Antibody Fv design against a DUF1858 domain-containing protein

The starting design is an antibody Fv set against a largely helical patch of its target, a DUF1858 domain-containing protein from unclassified Bacillota. All structures and outcomes here are a structural model's predictions, plausible but untested by experiment.

Target sequence: MNTISPEDTIYTICNAYPQVIDLLHDFGFTQIKQPMMIQTVGRYMTLKKGCEMRGFDYEELVRLLTSQGLSMEETI

Starting design: VH: EVKLQESGAELVKPGASVKLSCKASGYTFNNNFMDWVKQRPGQGLEWIGNIYPGFDFANYNEKFKNKATLTVDTSSSTAYMQLSSLTSDDSAVYYCARQALQTEDPEIEIMEFWGQGTSVTVSS VL: DIVMTQSQKFMSTSVGDRVSITCKASQNIDNYLSWYQQKPGKSPKPLIYWASNRHTGVPDRFTGSRSGTDFTLTISNVQSEDLADYFCEQGFGSTHTFGAGTKLELK

Here is the predicted structure of the unmutated complex.
Amino acid sequence: MNTISPEDTIYTICNAYPQVIDLLHDFGFTQIKQPMMIQTVGRYMTLKKGCEMRGFDYEELVRLLTSQGLSMEETI
Amino acid sequence: EVKLQESGAELVKPGASVKLSCKASGYTFNNNFMDWVKQRPGQGLEWIGNIYPGFDFANYNEKFKNKATLTVDTSSSTAYMQLSSLTSDDSAVYYCARQALQTEDPEIEIMEFWGQGTSVTVSS
Amino acid sequence: DIVMTQSQKFMSTSVGDRVSITCKASQNIDNYLSWYQQKPGKSPKPLIYWASNRHTGVPDRFTGSRSGTDFTLTISNVQSEDLADYFCEQGFGSTHTFGAGTKLELK
């Protein structure tokens, strides 16, 4: 099982698991495929913060990622 | 030509707040991080945080998260930093700086253009 | 917290010398290391990004290098206009940290 930490940035996640790029895009993060967006904004953005800012359901995103083999670690 | 014009020097009393501005021109304001940096007299540089104006997305050094608030006005291409509950430790020069354009090279991560600095003096 | 240590606060030199300014990261930061030059009363200016790449317009006598978590800015054939403060800065992850700076002076 591939594991993601809640503290991981989008940059870290997408570099470790490139298949997540399409998942996040299709979930609603449509700007993720803009040139250099992952390498710039993505260095500061977490999935939870991104959902908070965009009004997306974070728990739904976590369920989607889990269904694709990427489990979320529990926070401390 | 890229220009970052910072607001003028401030002399303020302890406990007050001050709002500094950084007006940008010569580039697409919305698509580039603006960083804020503190330098006390004769001292080094401290990163306060940055903001991506297109998303109004701010990130803070933990040391400054209860001191500084970063905002933007995209219609005037101006970044702002409010400093609250001022003490003598807040007396410093404050710079705004734009990060380098990340066109097709993710390795370019540097604060490329800097404002001239705003001096803040906190005195009783 | 990533700490950037510039152990040399001051360095004395002469025009024509070669000097090396060091910066050590408290953890692996890959090549996310930049160098800045600051002259008295002026804003910092970019010198080196990605540990070893010169920013546009920077003379080739400035060279950046990395060995693990140890980073070095080397100035060959020092000129009088190179007398300044030099800061390293890490941009790894979601935060930025500067070293305390190294002042390069005439002896």

Binder residues carry H: or L: for the heavy or light chain, and target residues have no prefix. Numbering is sequential along each chain.

The interface centres on Y44, which lies among H:F33, H:F57, H:N59 and L:S94 and hydrogen bonds with H:N50, H:Q99 and L:H96. Nearby, the rings of H:F33, H:Y52, H:F55 and H:F57 gather around V41. H:Q102 rests on T40, and L:Y32 meets Y11 and R43. Each trial mutates the best design so far, called the incumbent.

Trial 1 makes H:F57I in CDR-H2, where the phenylalanine touches V41, Y44, M45, K49 and M53. Relative to the incumbent, the mutation gives a far poorer predicted binder. The model cannot place the variant reliably. A shorter, branched side chain probably fails to cover the surface that the flat ring spans.

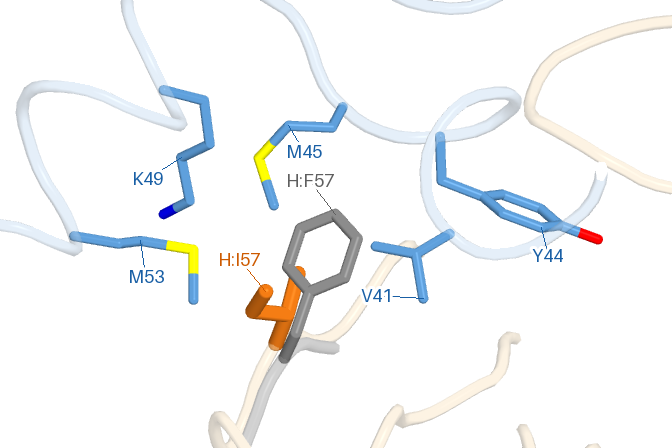
H:F57I laid onto the earlier design's pose, with the old side chain gray, the new one orange, and target residues V41, Y44, M45, K49 and M53 blue. Throughout, dashed lines are the polar contacts of just the one model drawn; a bond that most other predictions lack is treated as absent in the text.

Trial 2 puts a larger aromatic against the same patch with H:F57W. I'd call it a loser for predicted binding. Again no dependable pose emerges. Taken with isoleucine, this suggests that the site needs phenylalanine's size and shape as well as its hydrophobicity.

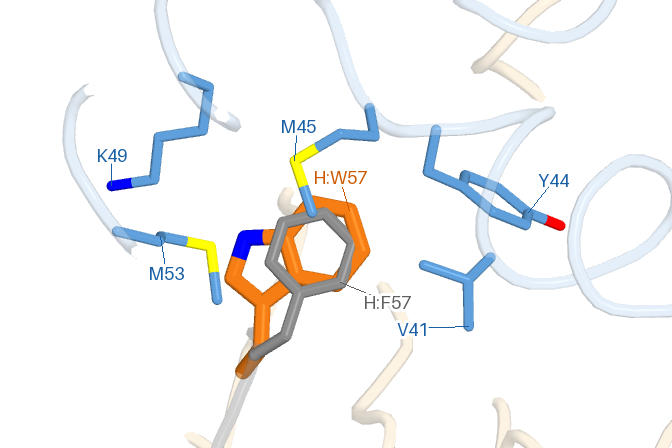
H:F57W beside V41, Y44, M45, K49 and M53.

Trial 3 makes H:E109W in CDR-H3, replacing a glutamate that grazes R43. From what the model says, this likely enhances binding, and the variant becomes the incumbent. The tryptophan only brushes Y44, but L:H96 now packs against that tyrosine. The benefit may be indirect, with the bulky ring firming up the pocket around Y44.

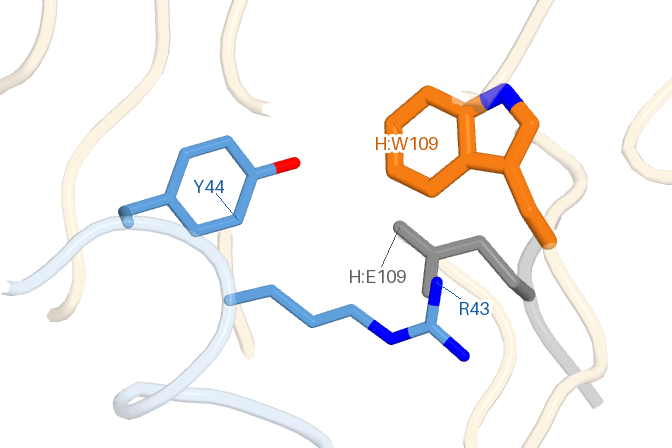
H:E109W with R43 and Y44.

Trial 4 combines H:Y52D, at a tyrosine lying against V41, with H:L101Y, at a CDR-H3 leucine without lasting target contact. Computed scoring places the pair far below the incumbent. No reliable pose is found. Putting a carboxylate beside hydrophobic V41 is a plausible cause, though neither mutation is tested alone.

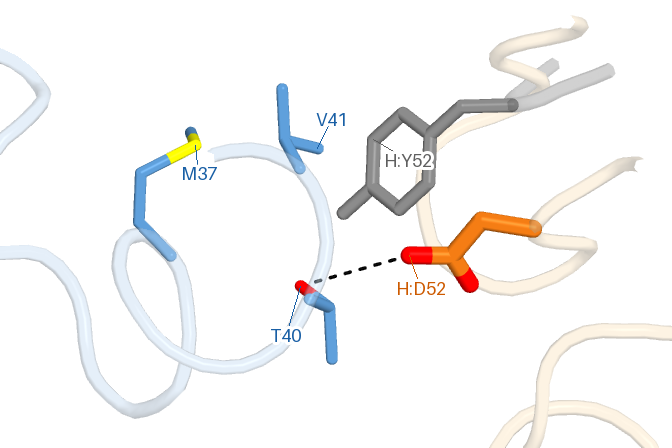
H:Y52D with M37, T40 and V41.

Trial 5 makes H:Q99L in CDR-H3, where the glutamine hydrogen bonds to Y44. With it, the binder is expected to hold the target less avidly. Leucine cannot form that bond and hardly reaches Y44, and L:H96 stops packing there. H:W109 settles against T40 and Y44, but this apparently does not make up for the polar partner.

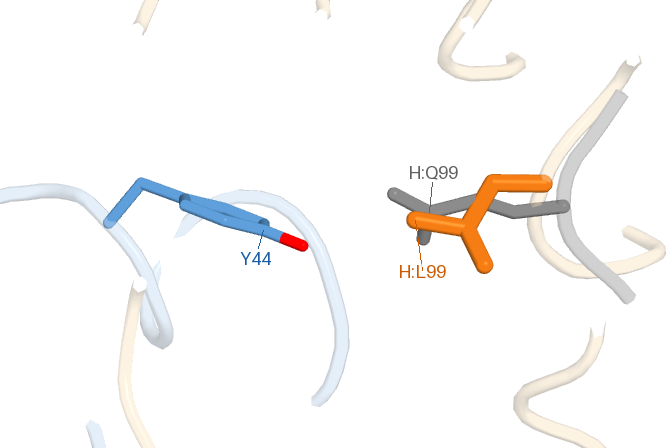
H:Q99L next to Y44.

Trial 6 makes L:Y32W in CDR-L1. The tyrosine lies against R43 and hydrogen bonds to both R43 and Y11. The mutation yields a better predicted binder than the incumbent and is carried forward with H:E109W. Tryptophan gives up the hydrogen bonds but keeps the packing on R43. Its broad, electron-rich ring may be a better cation–π partner for arginine.

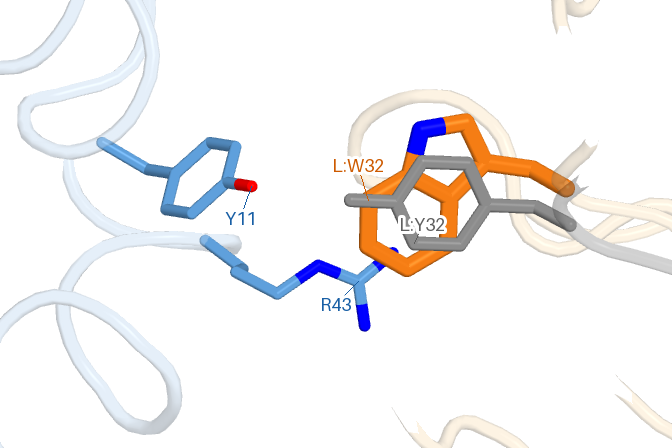
L:Y32W with Y11 and R43.

Trial 7 pairs H:N59H, at a CDR-H2 asparagine touching Y44, with H:E107N, at a CDR-H3 glutamate with no stable contact. I'd call the pair a heavy loser in the predictions. Histidine still touches Y44, the new asparagine stays free of the target, and H:W109 gains packing on T40 and Y44. These contacts do not explain the drop.

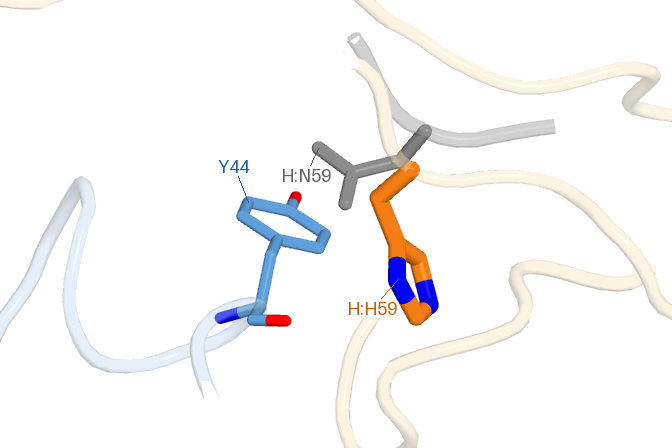
H:N59H next to Y44.

Trial 8 makes H:F55S in CDR-H2, whose ring lies across Q31, M37 and V41. According to the model, this likely diminishes binding sharply. Serine keeps no lasting hold on the target, probably because it is too short to reach this mostly nonpolar surface.

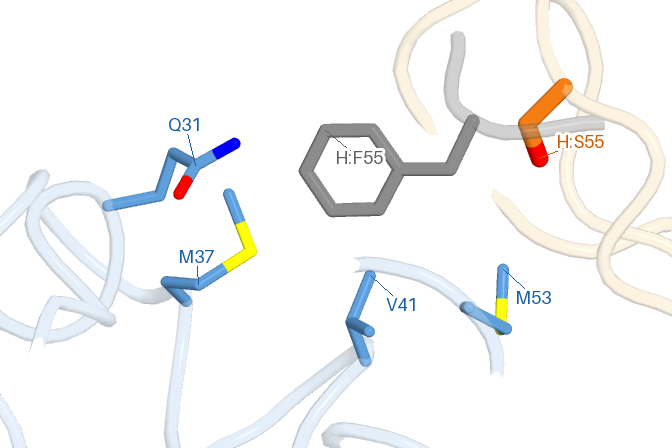
H:F55S with Q31, M37, V41 and M53.

Trial 9 returns to the asparagine against Y44 with H:N59S. The prediction puts it below the incumbent. Serine still touches Y44, but the binder shifts: H:F33 and H:Y52 move from V41 to T40, H:W47 meets Y44, and H:F55 leaves Q31. Asparagine may have the shape needed to keep the heavy chain in register over V41.

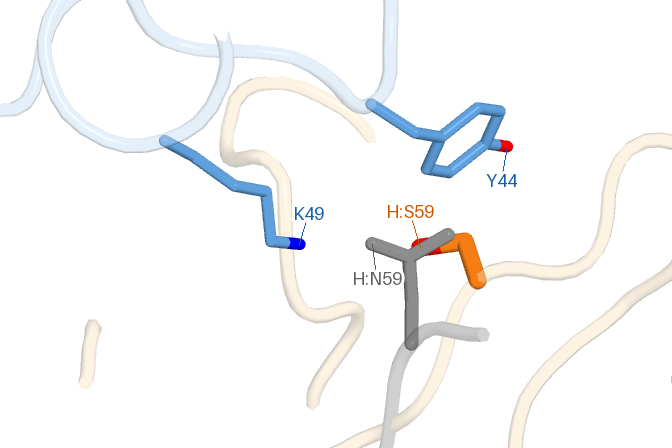
H:N59S with Y44 and K49.

Trial 10 makes L:G93P in CDR-L3, at a glycine that skims R43. In the model, the resulting binder may well bind less avidly. Proline also skims R43, while H:P106 gains contact with M36 and H:W109 with T40 and Y44. However, Y44 loses its hydrogen bond to H:Q99 and its packing with L:H96. A constrained backbone here may distort that pocket.

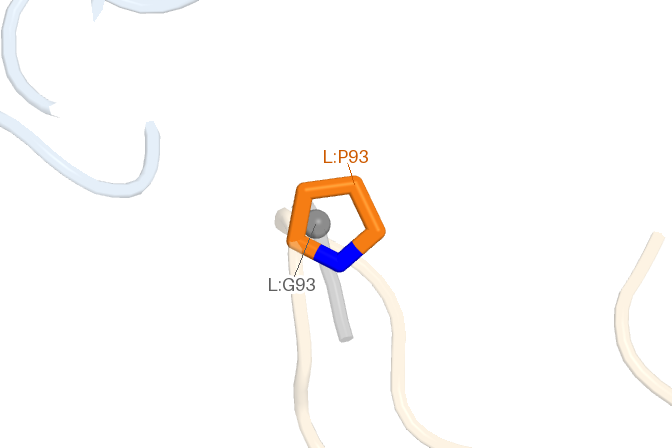
L:G93P, with no target residue near enough to draw.

Trial 11 makes H:F55A, again at the ring covering Q31, M37 and V41. The variant is a far poorer predicted binder than the incumbent. Alanine makes no consistent contact, although H:F33 and H:Y52 pick up T40 and H:N59 hydrogen bonds to K49. Since alanine fares like serine, lost bulk is a likelier cause than polarity.

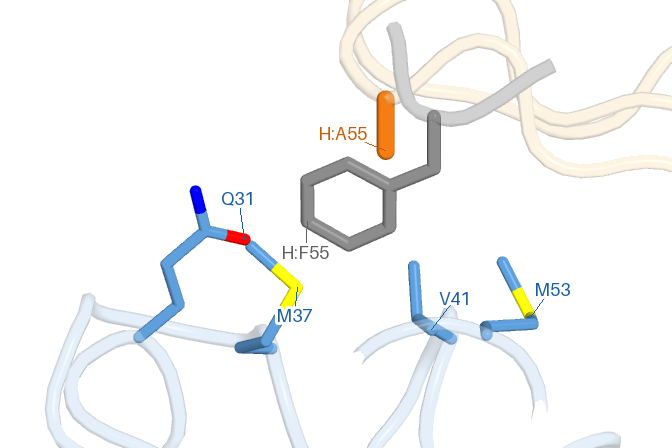
H:F55A with Q31, M37, V41 and M53.

Trial 12 combines H:Q102E, at a CDR-H3 glutamine now resting on M36 and T40, with L:G93R, at the glycine near R43. I'd call the combination a predicted loser. The glutamate touches M36 and Q39 and forms a salt bridge with R43, while the new arginine pairs with E7 and D8. R43 meanwhile loses its packing with L:W32 and its hydrogen bond to the L:G91 backbone. The salt bridges may be worth less than the light-chain grip they replace.

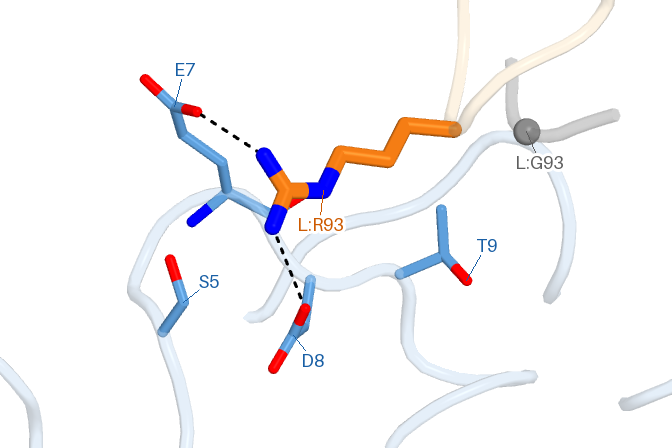
L:G93R with S5, E7, D8 and T9.

Trial 13 makes L:W32I and L:H96L, replacing the ring on R43 and the CDR-L3 histidine that packs and hydrogen bonds with Y44. From what the model says, the pair likely weakens binding a great deal. The variant has no trustworthy pose. Aliphatic side chains offer neither a ring face nor a hydrogen bond, so either mutation or both could be responsible.

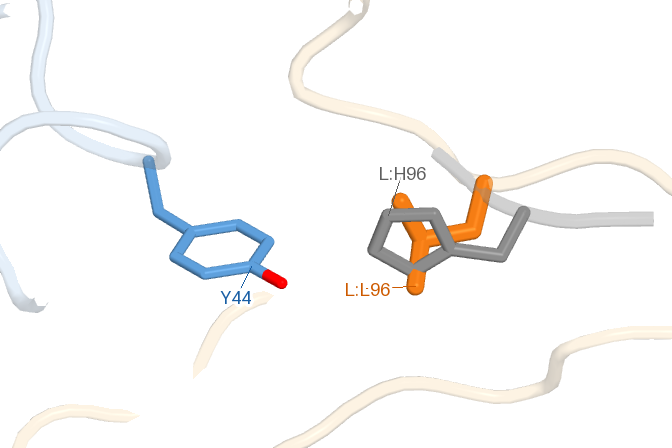
L:H96L next to Y44.

Trial 14 makes H:E107P, at the CDR-H3 glutamate that has no persistent target contact. Computed scoring ranks it below the incumbent. Proline has no such contact either, so the interface offers no explanation. An effect on loop shape is possible.

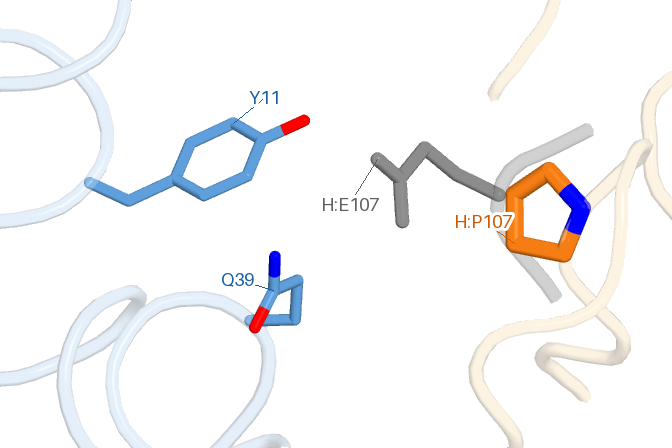
H:E107P with Y11 and Q39.

Trial 15 pairs H:F55L, at the ring on Q31, M37 and V41, with H:E104P, at a CDR-H3 glutamate lacking steady contact. With both, the modelled binder may well bind more avidly, and it becomes the incumbent. Leucine retains only V41, and proline adds contact with M36. Leucine may supply the reach that serine and alanine lack, while proline may steady the loop against the methionine. The gain cannot be assigned to either alone.

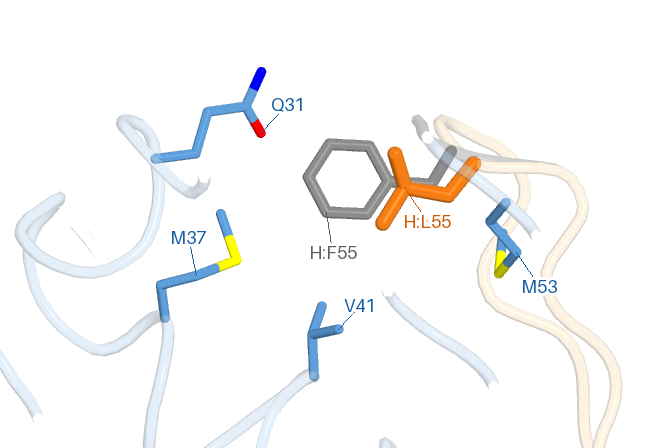
H:F55L with Q31, M37, V41 and M53.

Trial 16 makes L:G91I in CDR-L3, where the glycine backbone hydrogen bonds to R43. Relative to the incumbent, this makes a poorer predicted binder. The backbone bond survives, but CDR-H3 contacts change. H:Q102 leaves M36 and T40, and H:E107 loses a hydrogen bond that the incumbent makes to Y11. H:L101, H:P106 and H:W109 instead meet M36, Q39 and T40, respectively. The added bulk probably displaces the neighbouring loop.

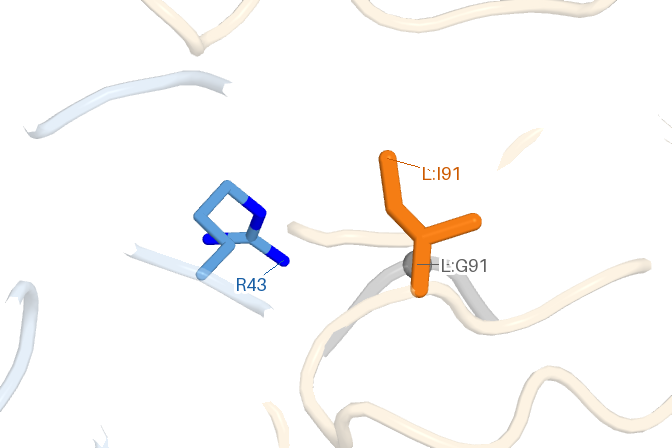
L:G91I next to R43.

Trial 17 combines H:W109Y, at a tryptophan lightly touching R43 and Y44, with L:G93S, at the glycine grazing R43. On the predictions, I'd call this a loser. Tyrosine keeps the same faint contacts and serine has no stable ones, which explains little. Reduced bulk within the binder or lost glycine flexibility could each contribute.

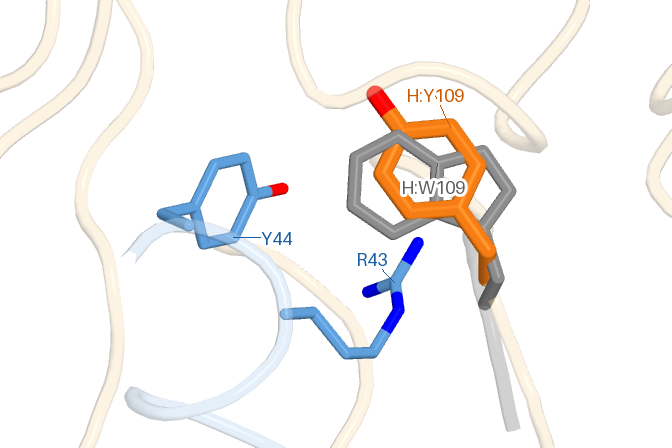
H:W109Y with R43 and Y44.

Trial 18 makes H:Q102P, at the glutamine now against M36, Q39 and T40, together with L:D30E, at a CDR-L1 aspartate without regular contact. The model suggests little or no effect on binding, and the incumbent stays. Proline covers the same residues, and the glutamate remains unengaged. H:F33 gains T40, while H:P104 stops packing on M36 and H:E107 on Y11, changes that may roughly cancel.

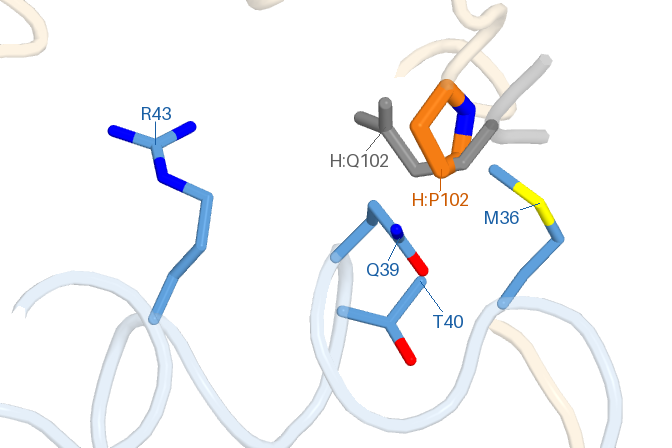
H:Q102P with M36, Q39, T40 and R43.

The best design overall comes from trial 15 and carries H:F55L, H:E104P, H:E109W and L:Y32W. It is predicted to bind far better than the starting design, with moderate confidence in the modelled interface.

Final design: VH: EVKLQESGAELVKPGASVKLSCKASGYTFNNNFMDWVKQRPGQGLEWIGNIYPGLDFANYNEKFKNKATLTVDTSSSTAYMQLSSLTSDDSAVYYCARQALQTPDPEIWIMEFWGQGTSVTVSS VL: DIVMTQSQKFMSTSVGDRVSITCKASQNIDNWLSWYQQKPGKSPKPLIYWASNRHTGVPDRFTGSRSGTDFTLTISNVQSEDLADYFCEQGFGSTHTFGAGTKLELK

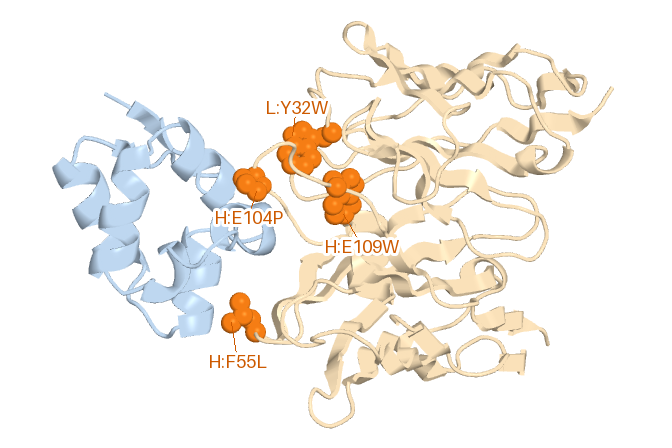
The whole final complex, with the target pale blue, the binder pale orange, and side chains that differ from the start as orange spheres.

The predictions favor a binder that encloses Y44, covers V41 with nonpolar side chains and presents a broad ring to R43. Around Y44, that means keeping the hydrogen bonds of H:N50, H:Q99 and L:H96, along with the fit of H:N59. Over V41, it means the rings of H:F33 and H:Y52, phenylalanine in preference to isoleucine or tryptophan at H:57, and a hydrophobic side chain with at least leucine's reach at H:55. R43 is best served by L:W32 and the backbone of L:G91. In CDR-H3, tryptophan is favored at H:109 despite little direct contact, and H:P104 against M36 is favored in combination with H:L55.

The predictions disfavor small side chains at H:55, aliphatic replacements for the polar partners of Y44, bulk at L:91 and proline at H:107. Every variant that replaces L:G93 also falls behind, though only proline is tested alone. Extra contacts, even salt bridges, do not appear to pay when they come at the expense of the hold on V41, R43 or Y44.